# Fitting a helical minibinder to a ferredoxin surface

A tryptophan, set in a loop beside a histidine, was the landmark of this site on the naphthalene 1,2-dioxygenase system ferredoxin subunit from Pirellulaceae. A 69-residue minibinder faced the site with two helices and the loop between them. All structures and binding effects described here were computed with a model, and none was measured.

Target sequence: MPNWIDVAAEADCQLGQALEVVAAKRMVAVYHTEEGYFATDGMCAHQGGPVGQGELCGNIVTCPWHGWQYDVTSGKHLLSSIHLDCYPVKVEDGRIWVDIPSDDEG

Starting binder: SRAARARRAYQEKLVEAYQVLRGDEGAEKLWQRFWDAFDAGASEKELDRLVERIIRRAERKLRRRRRRQ

A model of the two together, with the target as the first chain:
Amino acid sequence: MPNWIDVAAEADCQLGQALEVVAAKRMVAVYHTEEGYFATDGMCAHQGGPVGQGELCGNIVTCPWHGWQYDVTSGKHLLSSIHLDCYPVKVEDGRIWVDIPSDDEG
Amino acid sequence: SRAARARRAYQEKLVEAYQVLRGDEGAEKLWQRFWDAFDAGASEKELDRLVERIIRRAERKLRRRRRRQ
Repeated sequence: MPNWIDVAAEADCQLGQALEVVAAKRMVAVYHTEEGYFATDGMCAHQGGPVGQGELCGNIVTCPWHGWQYDVTSGKHLLSSIHLDCYPVKVEDGRIWVDIPSDDEG
Repeated sequence: SRAARARRAYQEKLVEAYQVLRGDEGAEKLWQRFWDAFDAGASEKELDRLVERIIRRAERKLRRRRRRQ
């Protein structure tokens, strides 16, 4: 079951920007690329760095702490088998929504 | 996996503190130290001690903000 959470105004994440938000007790990074909007976990796998504060170039975000790079469409770290979790994104009525699964299933 | 669930649980415990402490260099070093310990397989007791240090630092910062209001 989807759990859509309103995380930001569309205007807050312009084309080519990454945006750091908190949703459902998770740090989440939202990205606006030419292919659309994407979202991943916002904590880099290396020391929890702030991926959503990184520079976005095409589909590649670079974490500002240690330069780890991820493909935002898949969450894949470019130089290893590490992946960040990805979340569906939709934009509706000028707001960005992210689908964050609930861990309280059942 | 168990490791993935443990990582998520700690992330959830720390997310609010992390927001409060954004840009605080000492807190960022403590944050990095926590994740290094987690990745190195440190005991739950040691990890919980580091979590408490991070949370207490965030609480102190929030108290300073309230005094300015």

The binder's first helix lay against the target's Val22, Met27 and Met43, with its Arg8 forming salt bridges to target Asp41 and Asp85. The connecting loop reached target Glu20 and Gln53, and the second helix covered target Gln47, Gly48 and Trp65. Each mutant was made from the best design so far and compared with it.

## Polar side chains along the helices

Once methionine stood in place of Gln32, the binder was predicted to grip the target about as tightly as before. Both side chains reached from the second helix to rest against target Gln47 and Trp65, suggesting that length and flexibility mattered more here than the amide. Gln32 stayed.

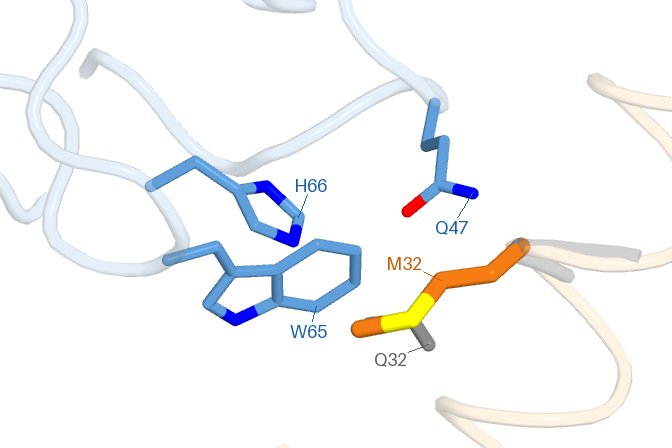
Methionine in place of binder Gln32, near target Gln47, Trp65 and His66, with the old side chain gray, the new one orange and target residues blue. Dashes in these pictures mark polar contacts in a single prediction; the text counts only contacts that most of the models share.

Threonine in place of Gln32 was, by prediction, a probable impairment. It still met target Gln47 but no longer reached Trp65. A short side chain that branches close to the backbone apparently could not span both, and the mutation was dropped.

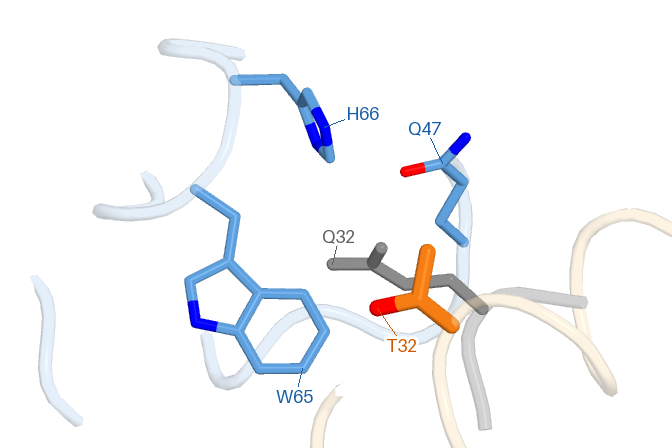
Threonine in place of binder Gln32, near target Gln47, Trp65 and His66.

Checked in silico, histidine in place of Gln11 looked like a severe downgrade. The glutamine, on the first helix, had leaned against target Met43, whereas the mutant could not be placed reliably on the target. A rigid ring may have fitted poorly where a flexible chain had been, but there were no dependable contacts to confirm this.

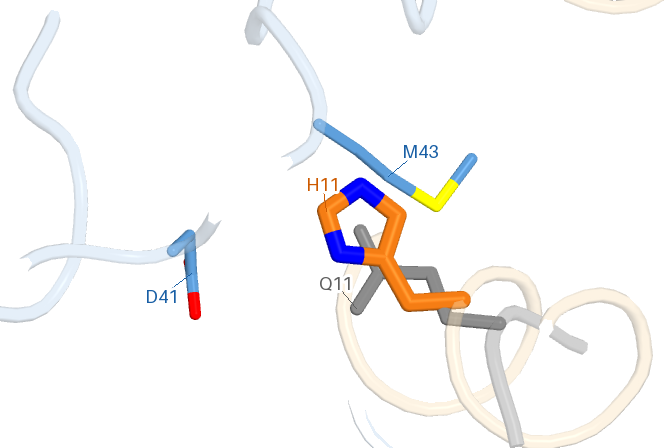
Histidine in place of binder Gln11, near target Asp41 and Met43.

All told, the mutant with valine in place of Asp36 and leucine in place of Asp39 was predicted to bind more weakly. On the second helix, Val36 kept contact with target Gln47 but lost the aspartate's hydrogen bond to it, while Leu39 only grazed target Ala45, His46 and Gln47.

Elsewhere, binder Arg7 took over Arg8's salt bridge to target Asp41 and bonded to the Met43 backbone. Binder Gln32 gained a hydrogen bond to target Gln47, and binder Trp31 lost its packing against target Gly48. With so much shifting, neither mutation could be blamed alone, and both were discarded.

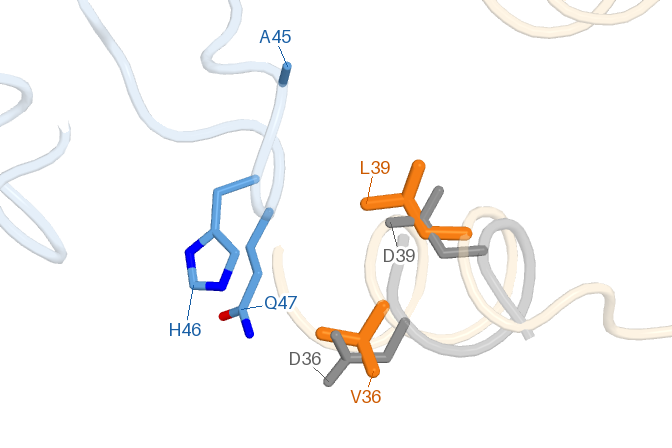
Valine in place of binder Asp36 and leucine in place of Asp39, near target Ala45, His46 and Gln47.

## The connecting loop and the adjoining turn of helix

Introducing histidine in place of Arg22 sharply lowered the binder's predicted affinity. This loop arginine had formed a salt bridge with target Glu20 and had lain against target Gln53, hydrogen bonding to it. The mutant had no trustworthy bound arrangement, so the cause remained uncertain.

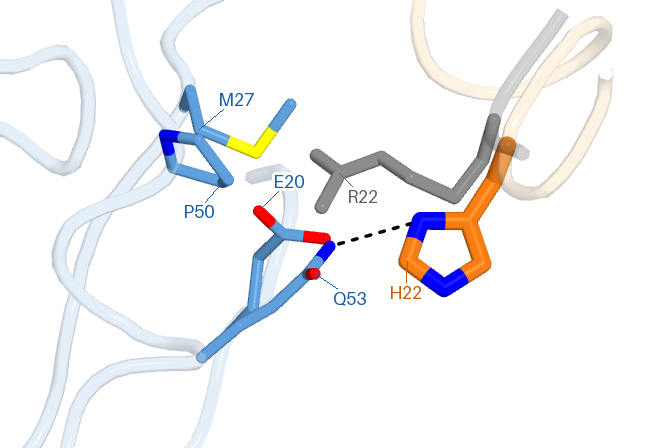
Histidine in place of binder Arg22, near target Glu20, Met27, Pro50 and Gln53.

The computed verdict on glutamine in place of Tyr18 was a large setback. The tyrosine, on the first helix, had rested on target Met27, and without it the model found no convincing placement. Aromatic rings pair well with methionine, and a slimmer, polar amide was probably a poor substitute.

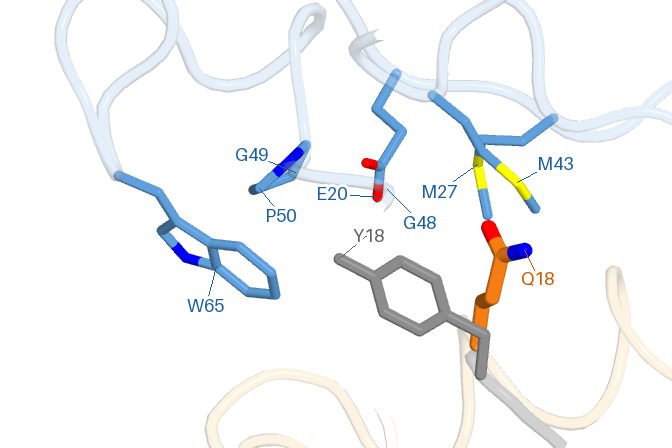
Glutamine in place of binder Tyr18, laid onto the earlier design's pose near target Met27, Met43, Gly48 and Trp65.

With valine in place of Arg22, the binder was expected to hold the target more loosely than the best design so far. The valine merely brushed target Gln53 and could make neither the hydrogen bond to it nor the salt bridge to Glu20. Losing these polar contacts with nothing in return was a plausible cause. The starting design remained in the lead.

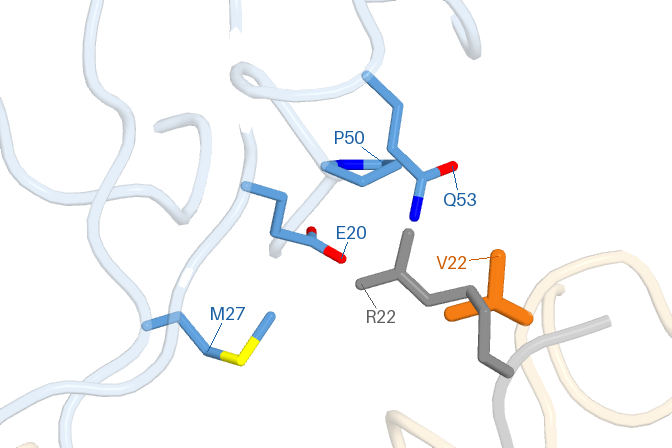
Valine in place of binder Arg22, near target Glu20, Met27, Pro50 and Gln53.

## Around the target's Trp65 and out to the rim

Isoleucine in place of Trp31 was modelled as a probable improvement, and this mutant became the best design so far. From the second helix, the tryptophan had touched target Met43, Gly48 and Trp65 and hydrogen bonded to the backbone of Gln47 and Gly48. Isoleucine kept only the Trp65 contact.

However, binder Tyr18 now settled against target Met43 and Gly48, and binder Val15 shifted from target Lys25 to Arg26. The smaller side chain may have let the first helix seat better. A residue with many contacts can still be worth replacing if a neighbour can use the space.

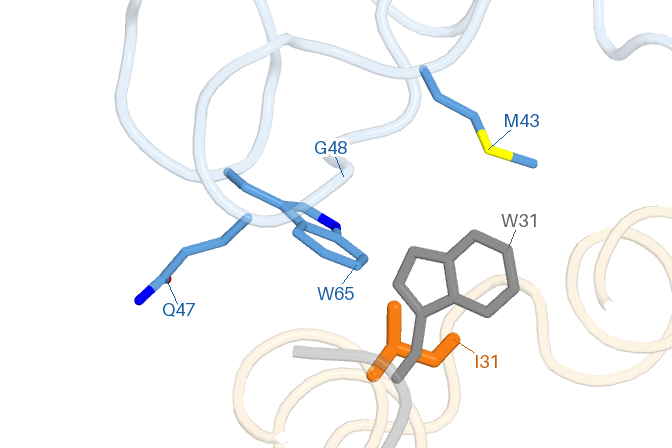
Isoleucine in place of binder Trp31, near target Met43, Gln47, Gly48 and Trp65.

Evaluated in silico, lysine in place of Arg5 looked like a wash. The arginine, early in the first helix, had no lasting contact with the target, while the lysine formed a salt bridge with target Glu105. Exposed charge pairs often add little because water competes for both partners, which may have applied here. Arg5 was retained.

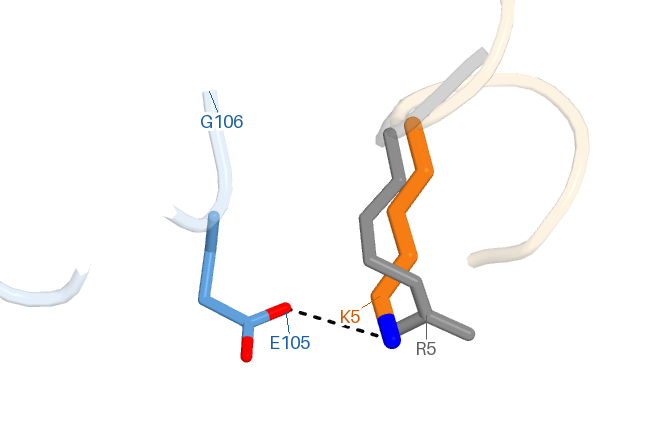
Lysine in place of binder Arg5, near target Glu105 and Gly106.

On balance, the mutant with isoleucine in place of Gln32 bound more weakly in the model. In the best design so far, Gln32 touched target His66 as well as Gln47 and Trp65, and isoleucine lost the His66 contact. As with threonine, early branching seemed to cost reach.

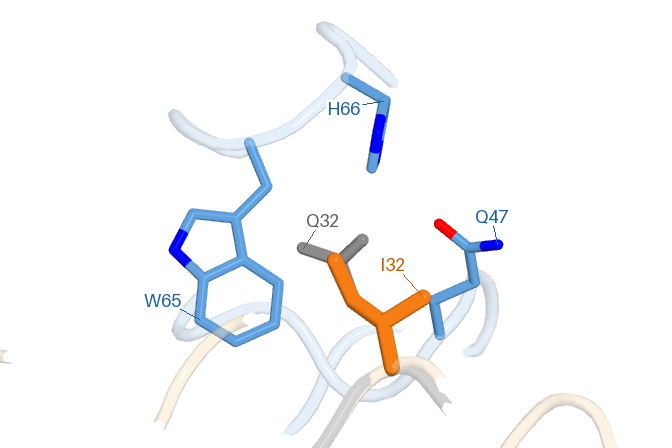
Isoleucine in place of binder Gln32, near target Gln47, Trp65 and His66.

Introducing leucine in place of Gln19 together with threonine in place of Gln32 lowered the predicted affinity. On the first helix, Leu19 kept the contact with target Val22 and added Met27, but Thr32 gave up target Trp65 and His66. Threonine's earlier result made it the likelier cause, although the leucine was never tested alone. Neither was kept.

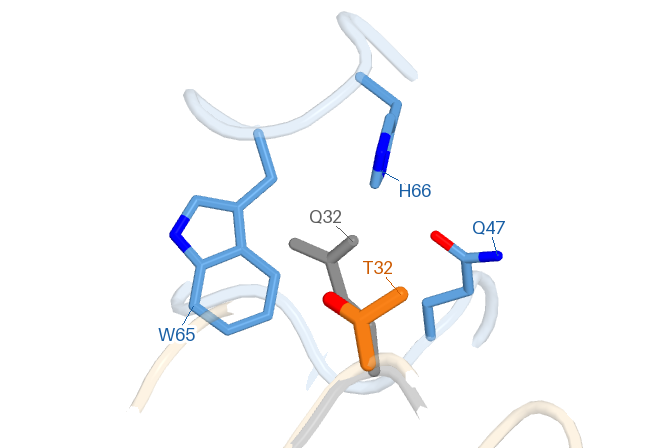
Threonine in place of binder Gln32, near target Gln47, Trp65 and His66.

For threonine in place of Glu12 combined with arginine in place of Glu28, the computed result was an improvement, and both were carried forward. Thr12, on the first helix, lay against target Lys25 as the glutamate had. Arg28, on the second, preserved the packing against target Trp65 and added a hydrogen bond to its backbone, while binder Gln32 gained one to target Gln47. Arginine can donate to a backbone carbonyl, which glutamate cannot, but the credit could not be divided between the mutations.

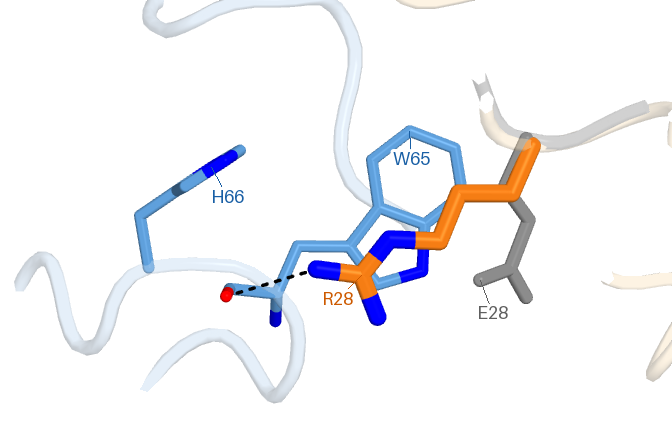
Arginine in place of binder Glu28, near target Trp65 and His66.

Once glutamine stood in place of Ile31, the predicted grip was far looser than that of the best design so far. Where isoleucine had pressed against target Trp65, glutamine only skimmed it and Gln47. Binder Val15 regained target Lys25, but binder Tyr18 lost its packing against target Met27 and Gly48, along with a hydrogen bond to the Gly48 backbone. Position 31 seemed to need a hydrophobic side chain, perhaps partly to support Tyr18.

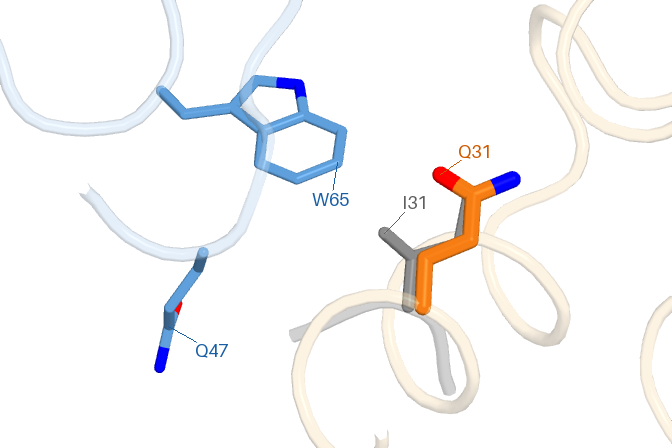
Glutamine in place of binder Ile31, near target Gln47 and Trp65.

## The loop facing the target's Gln53, and the flanking helices

Aspartate in place of Arg22 was a probable improvement in the model and gave a new best design so far. By this stage the arginine still paired with target Glu20 and touched Gln53, but no longer hydrogen bonded to the latter. Aspartate restored that bond and gave up the salt bridge, while binder Gln32 lost its hydrogen bond to target Gln47. Taken with the valine result, this suggested that bonding to Gln53 mattered more than positive charge.

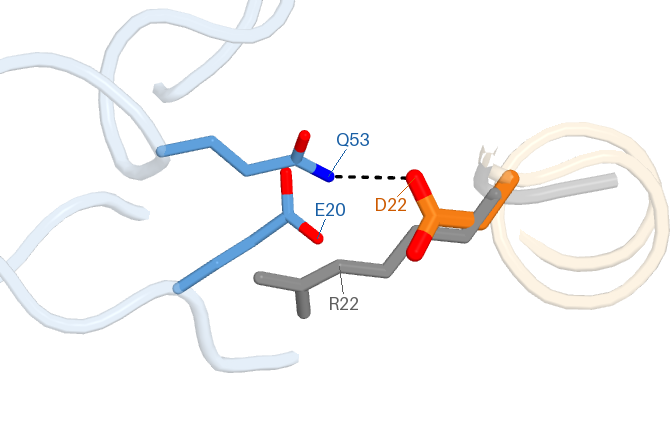
Aspartate in place of binder Arg22, near target Glu20 and Gln53.

Checked in silico, phenylalanine in place of Arg28 with tyrosine in place of Asp39 looked like a major downgrade. Binder Arg28 had bonded to the backbone of target Trp65, whereas binder Asp39 had scarcely reached target Ala45. Phenylalanine cannot make that bond, but the mutant yielded no reliable complex, leaving each mutation's share unknown.

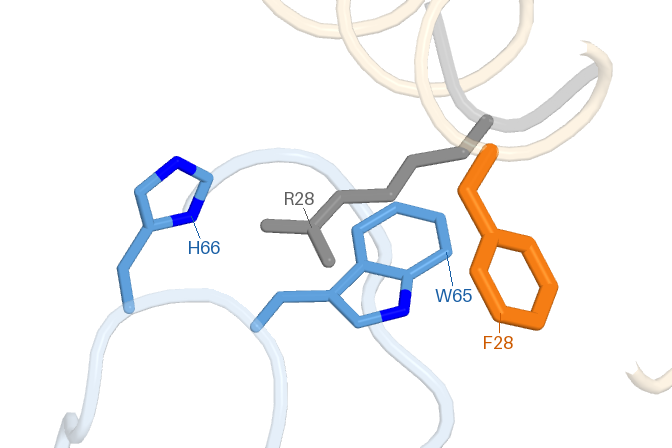
Phenylalanine in place of binder Arg28, near target Trp65 and His66.

All told, the mutant with threonine in place of Arg7 and phenylalanine in place of Asp22 was predicted to bind far more weakly. Arg7, on the first helix, had made only glancing contact with target Ala45, while binder Asp22 had hydrogen bonded to target Gln53. No credible bound structure emerged. The result echoed that of histidine, another ring at position 22, though the threonine may have contributed.

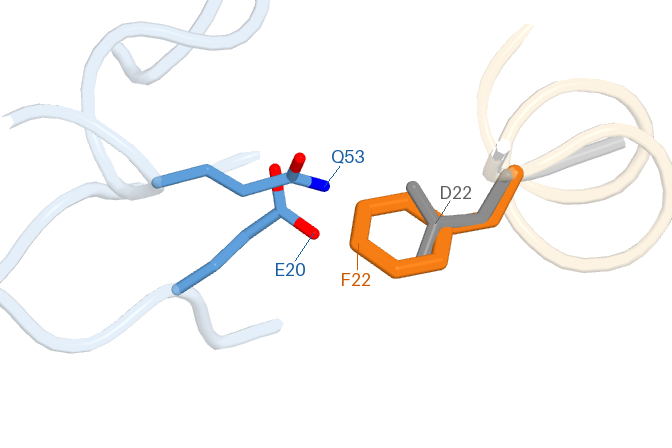
Phenylalanine in place of binder Asp22, laid onto the earlier design's pose near target Glu20 and Gln53.

## The interface as a whole

The best design overall carried threonine in place of Glu12, aspartate in place of Arg22, arginine in place of Glu28 and isoleucine in place of Trp31. It was predicted to bind far better than the starting design, and its interface was modelled with confidence.

Final binder: SRAARARRAYQTKLVEAYQVLDGDEGARKLIQRFWDAFDAGASEKELDRLVERIIRRAERKLRRRRRRQ

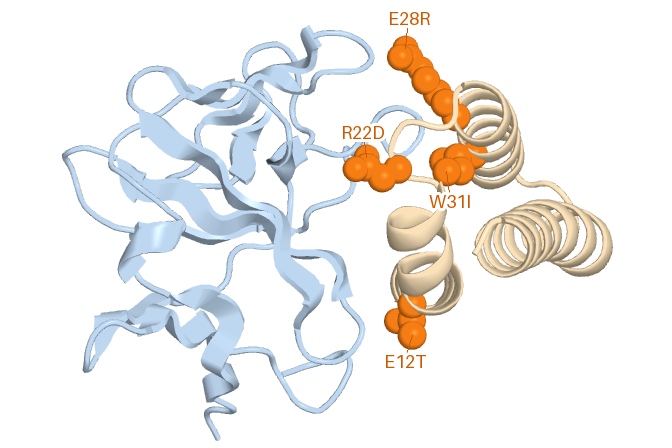
The final complex, with the target pale blue, the binder pale orange and the side chains that differ from the start as orange spheres.

On the binder's first helix, the predictions favored an aromatic Tyr18 against target Met27, Met43 and Gly48, and a flexible Gln11 against Met43. Binder Arg8, paired with target Asp41 and Asp85, also carried the interface, as did binder Val15 and Trp35, though none of these was varied. In the loop, the preference was for a polar residue at position 22 that hydrogen bonded to target Gln53, with aspartate the best tried.

On the second helix, the predictions favored a compact hydrophobic residue at position 31 against target Trp65, and a long, unbranched one at 32 spanning target Gln47, Trp65 and His66. Paired mutations gave less direct support to Thr12 and to hydrogen bonds from binder Arg28 to the target's Trp65 backbone and from binder Asp36 to target Gln47. The binder choices to avoid, by prediction, were histidine at 11, glutamine at 18 or 31, rings or valine at 22, and early-branching side chains at 32.